Client: What is the starting design, and how does it sit? The target is a YCII-related domain-containing protein from Microbacteriaceae, and the binder is a nanobody, numbered sequentially along its chain.

Target: MKVMLMMWSDGSYAGGGSAEDYAAWADYGASLRDDGIFVASGQFAEAGGGVSITTDPSTPDGPAGTTPARAGLVGYYLLDCSSHDEAVRAARRAPLYGSVEVRELAKY

Starting nanobody: EVKLVESGGGLVQPGGSLRLSCAASGSTFRLKAMGWYRQTPGKQRDLVADITSDGSTNYGDSVKGRFTISRDNTKNTVYLQMNSLKPEDTAVYYCYGAVGPFEPYWGQGTQVTVSS

Predicted starting complex, target first:
């Protein structure tokens, strides 16, 4: 089953950039690969945070519907897990100060 | 696209030394972290050492004092000097490089074998 992990930082961690910090995330990524569940990951750019666009085909160029995206989403993992419980266990071991949102992709 | 190429692996006697090198290509920017992991069959990859572009270093407990990591930021190249090698250091050594925490890149690995 394909599962998206959305990585939400709580902003309480002011560290980062140490070799130990990078190693903790590399350990996590390596563990996902060694378990055979890793598909993809990405880090969102810190600058700007992102935007939220309200779609309205009747007002294609209007100024309405552009706001800052919800703060705190810093990255993602795409996993291929054997069960929901495996996905939740993978999310629990992420070295994130914050929360991991677990979403299963639809099967067809 | 970042590509990592390891070199310097091989066979060595216990107590011997090897120097591993890993060069990153396909990027015009400095990787924020580079380092080495190792893996034996049936086990997870273990951190050996890593180093950031600003010189922060971190070592696995089993190699501290015997191994030294260094990097040349102008070449996006990381080095691992391995001294006082032991049979338990036998593994495939993987280079890693990170643009950011969620974007590590991995090399294909180089075999290091320590045997009498």
């Amino acid at each position: 089953m394909k599962v998206m992990l959305m990585m939400w930082s709580d902003g309480s961690y002011a560290g980062g950039g140490s070799a130990e910090d990078y190693a903790a995330w590399a350990d996590y990524g390596a563990s996902l690969r060694d378990d055979g569940i890793f598909v993809a990951s990405g880090q969102f750019a810190e600058a700007g945070g992102g935007v939220s666009i309200t779609t309205d085909p009747s007002t294609p160029d209007g100024p309405a519907g552009t706001t800052p995206a919800r703060a705190g989403l810093v990255g993602y993992y795409l996993l291929d897990c054997s069960s929901h419980d495996e996905a939740v266990r993978a999310a629990r071991r992420a070295p994130l100060y914050g929360s991991v949102e677990v979403r299963e992709l639809a099967k067809y | 696209e970042v590509k990592l190429v390891e070199s310097g692996g091989g066979l060595v006697q216990p107590g011997g030394s090897l120097r591993l090198s890993c060069a990153a290509s396909g990027s015009t920017f400095r990787l924020k972290a580079m380092g080495w992991y190792r893996q034996t069959p049936g086990k997870q990859r273990d951190l050996v050492a890593d180093i950031t572009s600003d010189g922060s270093t971190n070592y696995g407990d089993s190699v501290k004092g015997r191994f030294t990591i260094s990097r040349d930021n102008t070449k996006n190249t990381v080095y691992l000097q391995m001294n006082s090698l032991k049979p338990e250091d036998t593994a495939v050594y993987y280079c890693y490089g990170a643009v950011g925490p969620f974007e590590p890149y991995w090399g294909q690995g180089t075999q290091v074998t320590v045997s009498s």

Consultant: The structures and binding effects here are all computed estimates, not measurements. The nanobody's CDR2 and framework lie along the target's helical stretch from A19 to D34. In CDR3, P101 rests against target W25 and Q43, while F102 reaches among target M7, W25, V74 and Y77. Each variant is compared with the baseline, the best design so far.

Client: Up, down or flat: how does D54S affect predicted binding?

Consultant: Flat, so the baseline stays. Neither aspartate nor serine makes a lasting target contact at this CDR2 position.

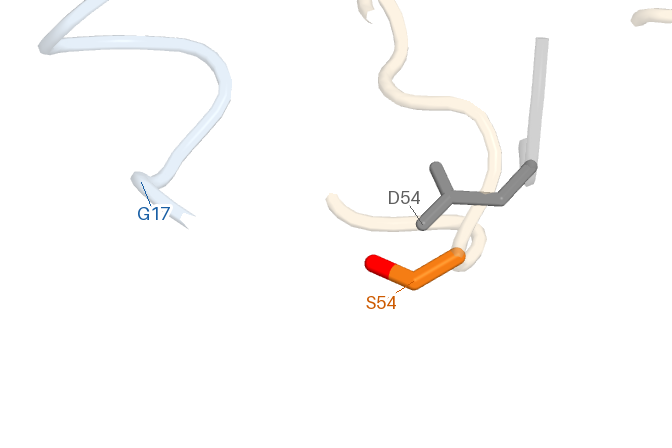
D54S near target G17, with the old side chain gray, the new one orange and target residues blue. These views use one predicted model apiece and draw its polar contacts as dashes; only those that persist from model to model count as bonds in the text.

Client: Does S56D/G100S tend to improve or spoil binding?

Consultant: Neither, in the prediction. D56 keeps the hydrogen bond to target A19's backbone but loses contact with target S18. In CDR3, S100 adds a hydrogen bond to target Q43, which glycine only grazes. The pair is not kept.

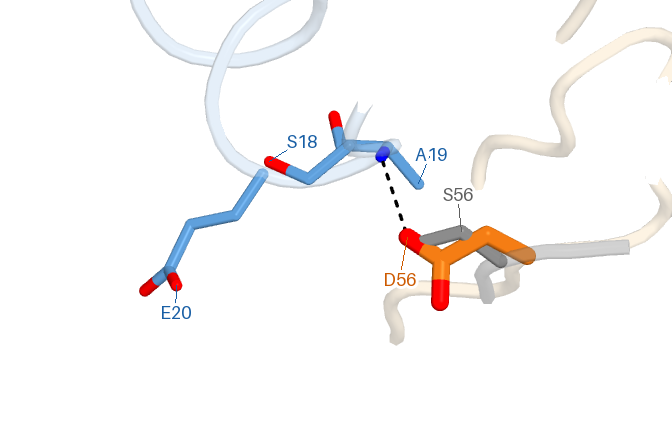
S56D beside target S18, A19 and E20.

Client: What would you expect from K32L/P101F/F102P?

Consultant: Much weaker binding, with no reliable placement. The mutations alter CDR1's contact with target Y22 and both CDR3 contacts with target W25. Proline at 102 removes an aromatic ring and constrains the backbone, but the three effects cannot be separated.

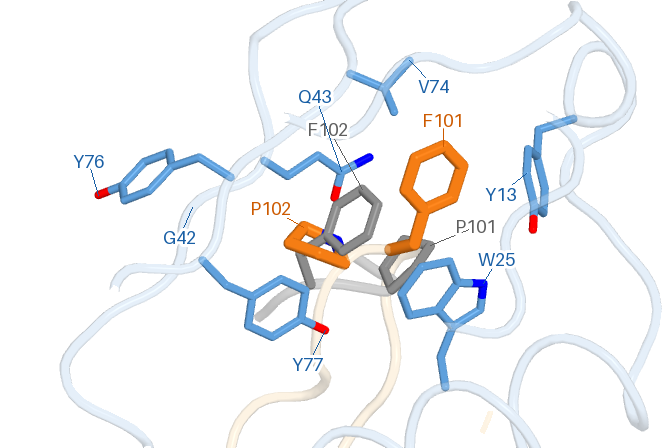
F102P and P101F near target Y13, W25, Q43 and Y77.

Client: Up, down or flat for T52E/F102Y?

Consultant: Down, by prediction, and the pose is uncertain. Glutamate brings charge where CDR2's T52 meets target S18 and A19, and tyrosine adds a hydroxyl in largely nonpolar surroundings. Either could be costly.

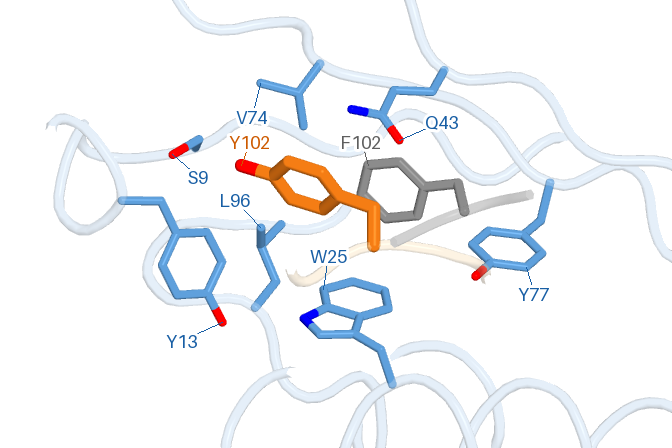
F102Y among target W25, Q43, V74 and Y77.

Client: Does T52Q/D54S/E103L help or hurt?

Consultant: It is predicted to hurt. Q52 keeps target A19 but loses S18, and S54 stays unengaged. In CDR3, L103 extends its contact from target G42 to S41 and Q43. Meanwhile, framework Y37 and L47 lose target A23, and binder R45 nears the like-charged target R33. No single mutation can be blamed.

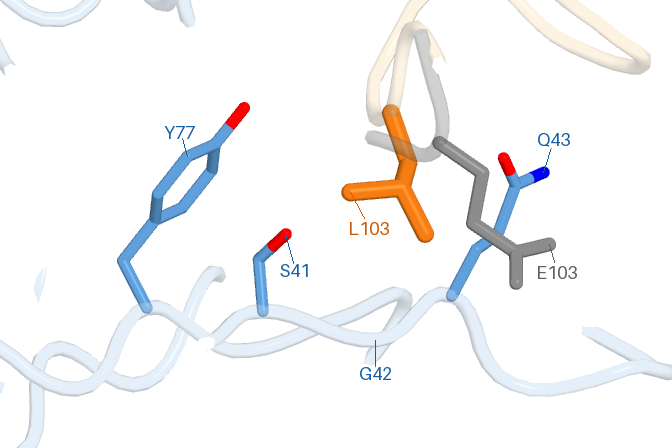
E103L beside target S41, G42, Q43 and Y77.

Client: What should I expect with T57E?

Consultant: Roughly unchanged binding, so it is set aside. Both side chains only brush target A19, which probably leaves this CDR2 charge little to act on.

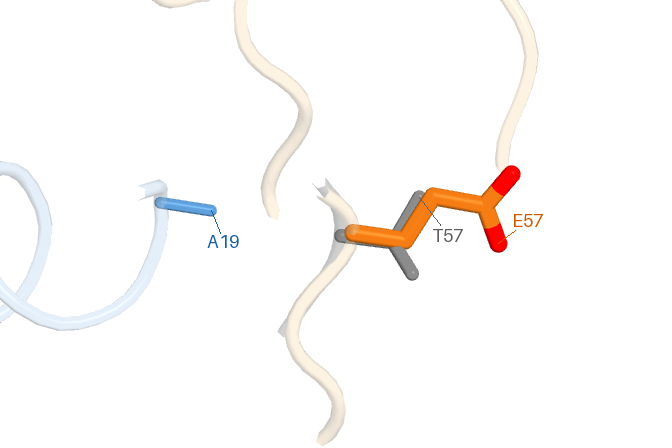
T57E near target A19.

Client: Which way does P104R move binding?

Consultant: Sharply down in the prediction, with no dependable pose. CDR3's P104 just skims target R33. A long, positive side chain might be repelled or crowded there, though that slight contact settles little.

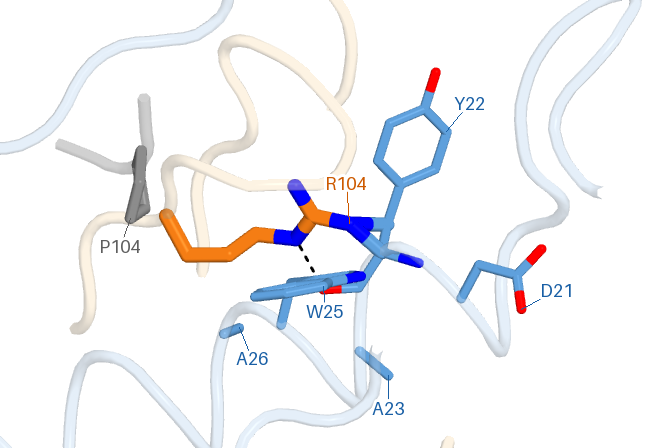
P104R with target Y22, W25 and A26.

Client: Does D50G/S56R/F102H improve or spoil things?

Consultant: It is predicted to spoil binding, leaving the placement unclear. Glycine removes the CDR2 side chain that hydrogen-bonds to target A23's backbone, arginine adds bulk by target A19, and histidine makes position 102 more polar. Their shares are unknown.

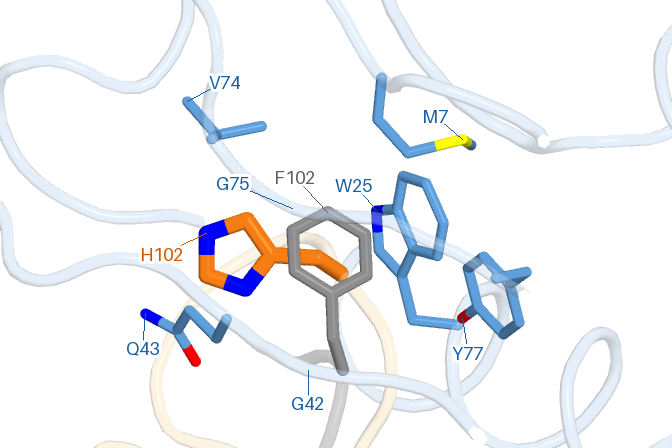
F102H among target M7, W25, V74 and Y77.

Client: What would you expect of T57K/G100P?

Consultant: Far weaker binding, without a convincing pose. T57 hardly meets target A19, and G100 hardly meets target Y22 and Q43, so contacts explain little. Proline may force CDR3 into an unsuitable shape.

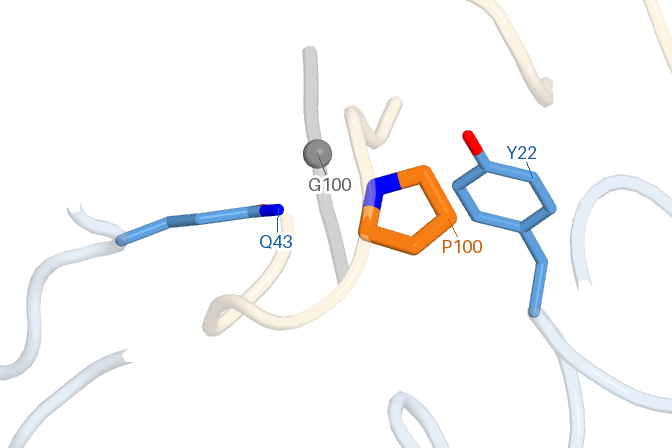
G100P laid onto the earlier design's pose, near target Y22 and Q43.

Client: Up, down or flat with K32L/S56L/Y96L?

Consultant: Predicted far down, and no pose is trustworthy. Leucines replace K32 against target Y22, S56 with its hydrogen bond to target A19, and CDR3's Y96 against target A26. K32L now appears in two poor variants, but never alone.

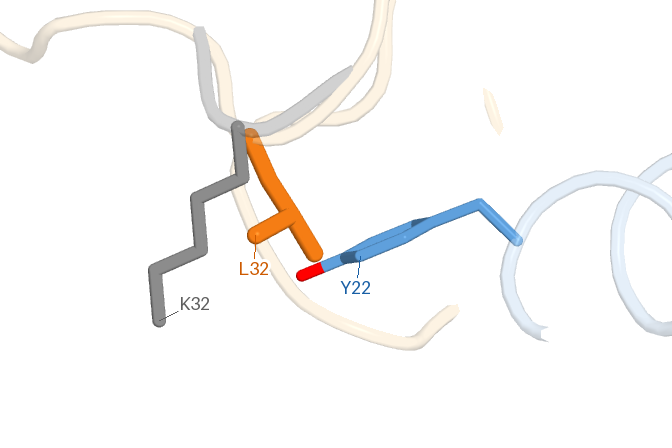
K32L laid onto the earlier design's pose, beside target Y22.

Client: Does S56R alone improve or spoil binding?

Consultant: It seems to do neither in the model, so the baseline stands. Arginine hydrogen-bonds to the backbone of target G17 instead of A19. This tolerance suggests that D50G/S56R/F102H suffers from its other mutations, or from the combination.

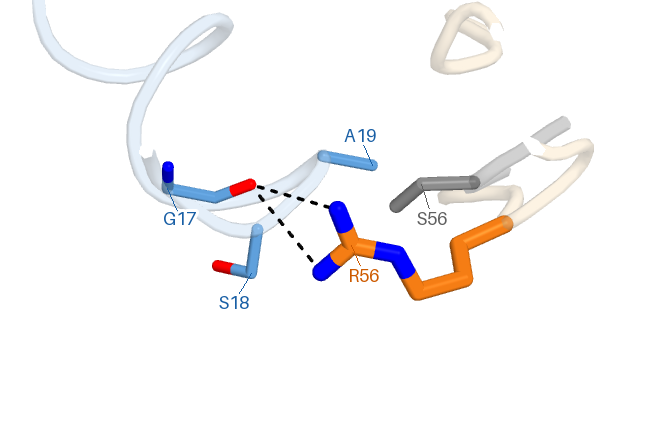
R56 of the S56R variant near target G17, S18 and A19.

Client: What would you expect from P101F?

Consultant: Stronger binding, probably, and it becomes the baseline. Proline touches target W25 and Q43. Phenylalanine lies against target Y13, D21, Y22 and W25, and its backbone hydrogen-bonds to target Q43. The ring likely suits this aromatic patch, and unlike proline, it leaves a backbone NH available.

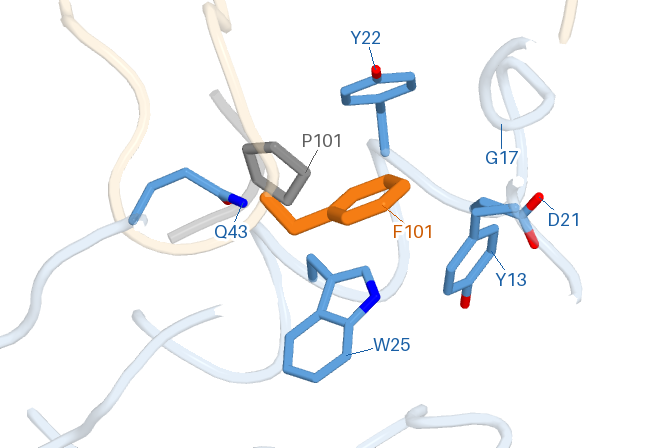
P101F among target Y13, D21, Y22, W25 and Q43.

Client: From there, is F102V up, down or flat?

Consultant: Down, the prediction says. Valine keeps target V74, G75 and Y77 and forms backbone hydrogen bonds to target Q43 and Y77. However, it loses target M7, W25 and the bond to S41, perhaps because it fills less space.

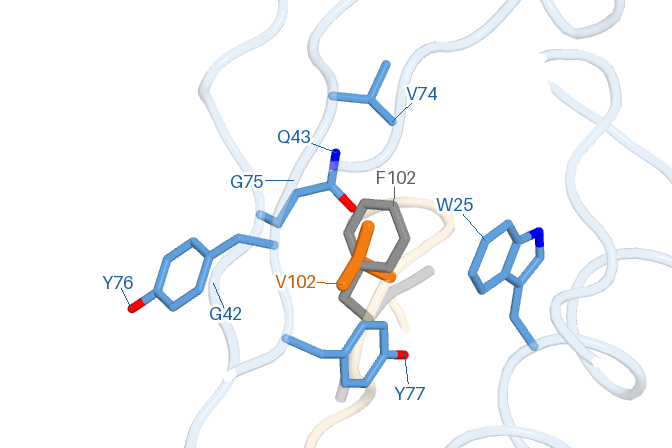
F102V near target W25, Q43, V74 and Y77.

Client: Does F102V/P104T help or hurt?

Consultant: It is predicted to help, and both mutations enter the baseline. V102 sits against target G75 and Y77, its backbone bonded to target Q43. T104 makes a backbone hydrogen bond to target R33, where proline has no steady contact. Since F102V alone falls short, P104T makes the difference here, possibly by letting CDR3 settle differently.

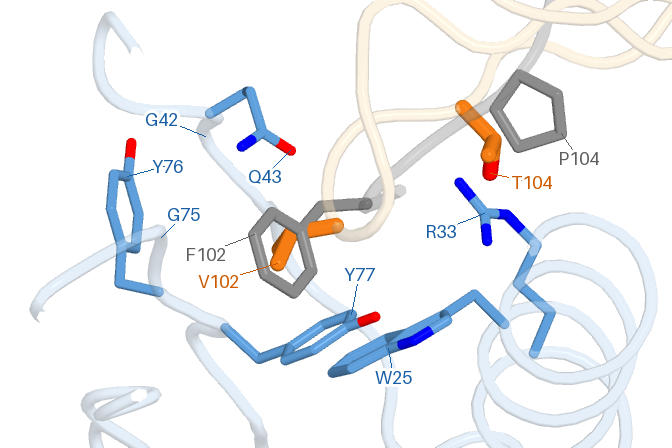
F102V and P104T with target R33, Q43, G75 and Y77.

Client: What would you expect if E103L is added?

Consultant: Likely stronger binding, so it is carried forward. Glutamate touches target G42 and Q43 and hydrogen-bonds to the latter's backbone, while leucine only rests on Q43. Binder T104 and W106 also lose target R33. The contacts don't explain the gain, though removing a partly buried charge might.

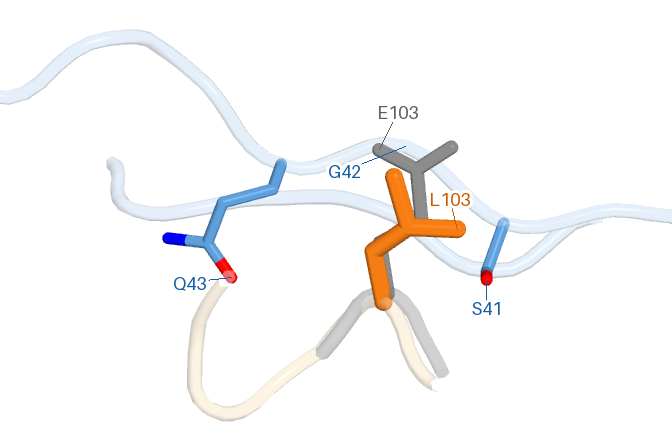
E103L beside target S41, G42 and Q43.

Client: Up, down or flat for Y96F?

Consultant: Down in the model, so tyrosine stays. Both rings lie on target A26, but binder D50 loses its hydrogen bond to target A23's backbone. The hydroxyl may help position the interface indirectly.

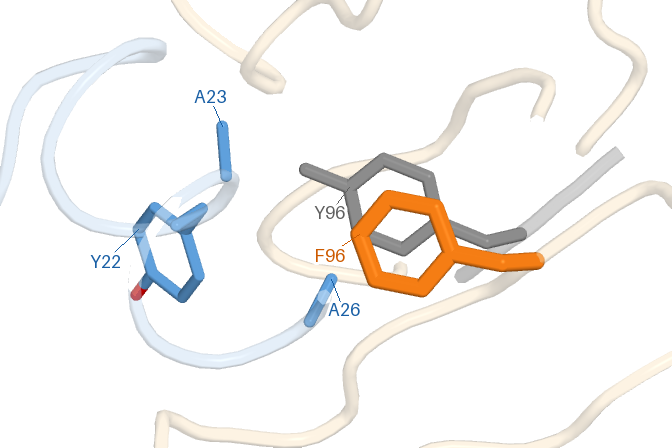
Y96F near target Y22, A23 and A26.

Client: Does V102I improve or spoil binding?

Consultant: Neither, as predicted, and valine stays. Isoleucine keeps the backbone hydrogen bonds to target S41 and Q43 and reaches target M7, W25 and V74, while losing Y76. Filling more space brings no evident benefit in this version of the loop.

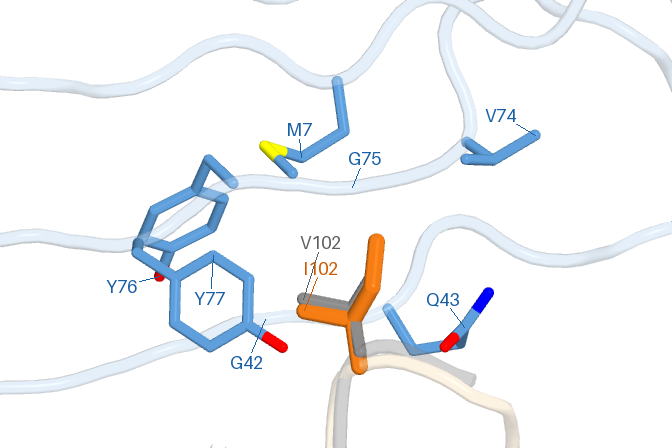
V102I among target M7, Q43, V74 and Y77.

Client: What would you expect from S56D/N58V/G100S?

Consultant: Stronger binding, probably, and all three are kept. D56 retains the hydrogen bond to target A19 and sits closer against it. V58 covers target A19 and E20 as asparagine does, and S100 hydrogen-bonds to target Q43. Binder R45 gains a salt bridge to target D34, while Y37 and D50 lose hydrogen bonds. S56D/G100S is neutral on the starting design, which hints at N58V, but the background differs, so the credit stays shared.

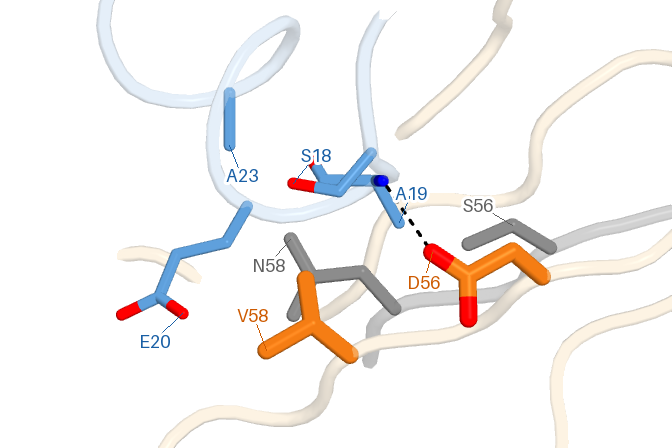
N58V and S56D beside target S18, A19, E20 and A23.

Client: Which design is best overall?

Consultant: That one, which is the starting nanobody with S56D/N58V/G100S/P101F/F102V/E103L/P104T. Its predicted binding is far better than the start's, and its interface is modelled with confidence.

Final nanobody: EVKLVESGGGLVQPGGSLRLSCAASGSTFRLKAMGWYRQTPGKQRDLVADITSDGDTVYGDSVKGRFTISRDNTKNTVYLQMNSLKPEDTAVYYCYGAVSFVLTYWGQGTQVTVSS

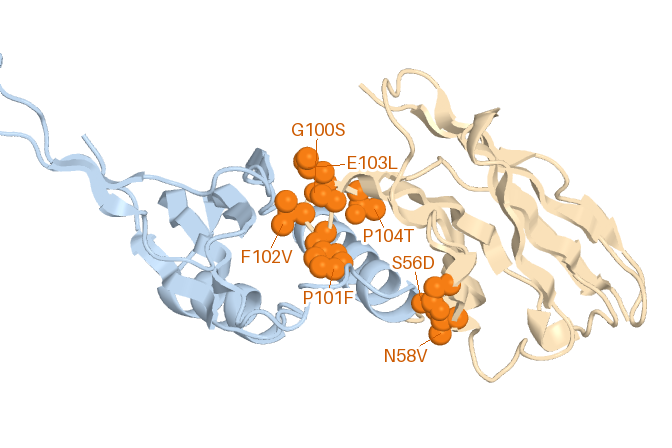
The final complex, with the target pale blue, the binder pale orange and the changed side chains as orange spheres.

Client: So what does this target want from a binder?

Consultant: The predictions favor an aromatic ring at binder position 101, against target Y13, Y22 and W25. Next to it, they favor valine or isoleucine at 102, its backbone hydrogen-bonded to the target's S41–Q43 strand, provided threonine is at 104. Leucine is preferred to glutamate at 103 in that setting, and tyrosine to phenylalanine at 96, over target A26.

Along the target helix, the favored design puts binder T52, D56 and V58 around target A19, and Y37, L47 and D50 on target A23. Binder R45 pairs with target D27 and D34, and K32 meets target Y22 and E46. Binder S100 offers a small polar partner to target Q43. These roles come from the modelled contacts and are mostly not isolated by variants. Positions 54, 56 and 57 tolerate some change.

The predictions argue against arginine at 104, losing the hydroxyl at 96, and shrinking F102 to valine while P104 remains. Less certainly, since they appear only in combinations, they disfavor proline at 100 or 102, polar rings at 102, longer side chains at 52, glycine at 50, and leucine at 32 or 96.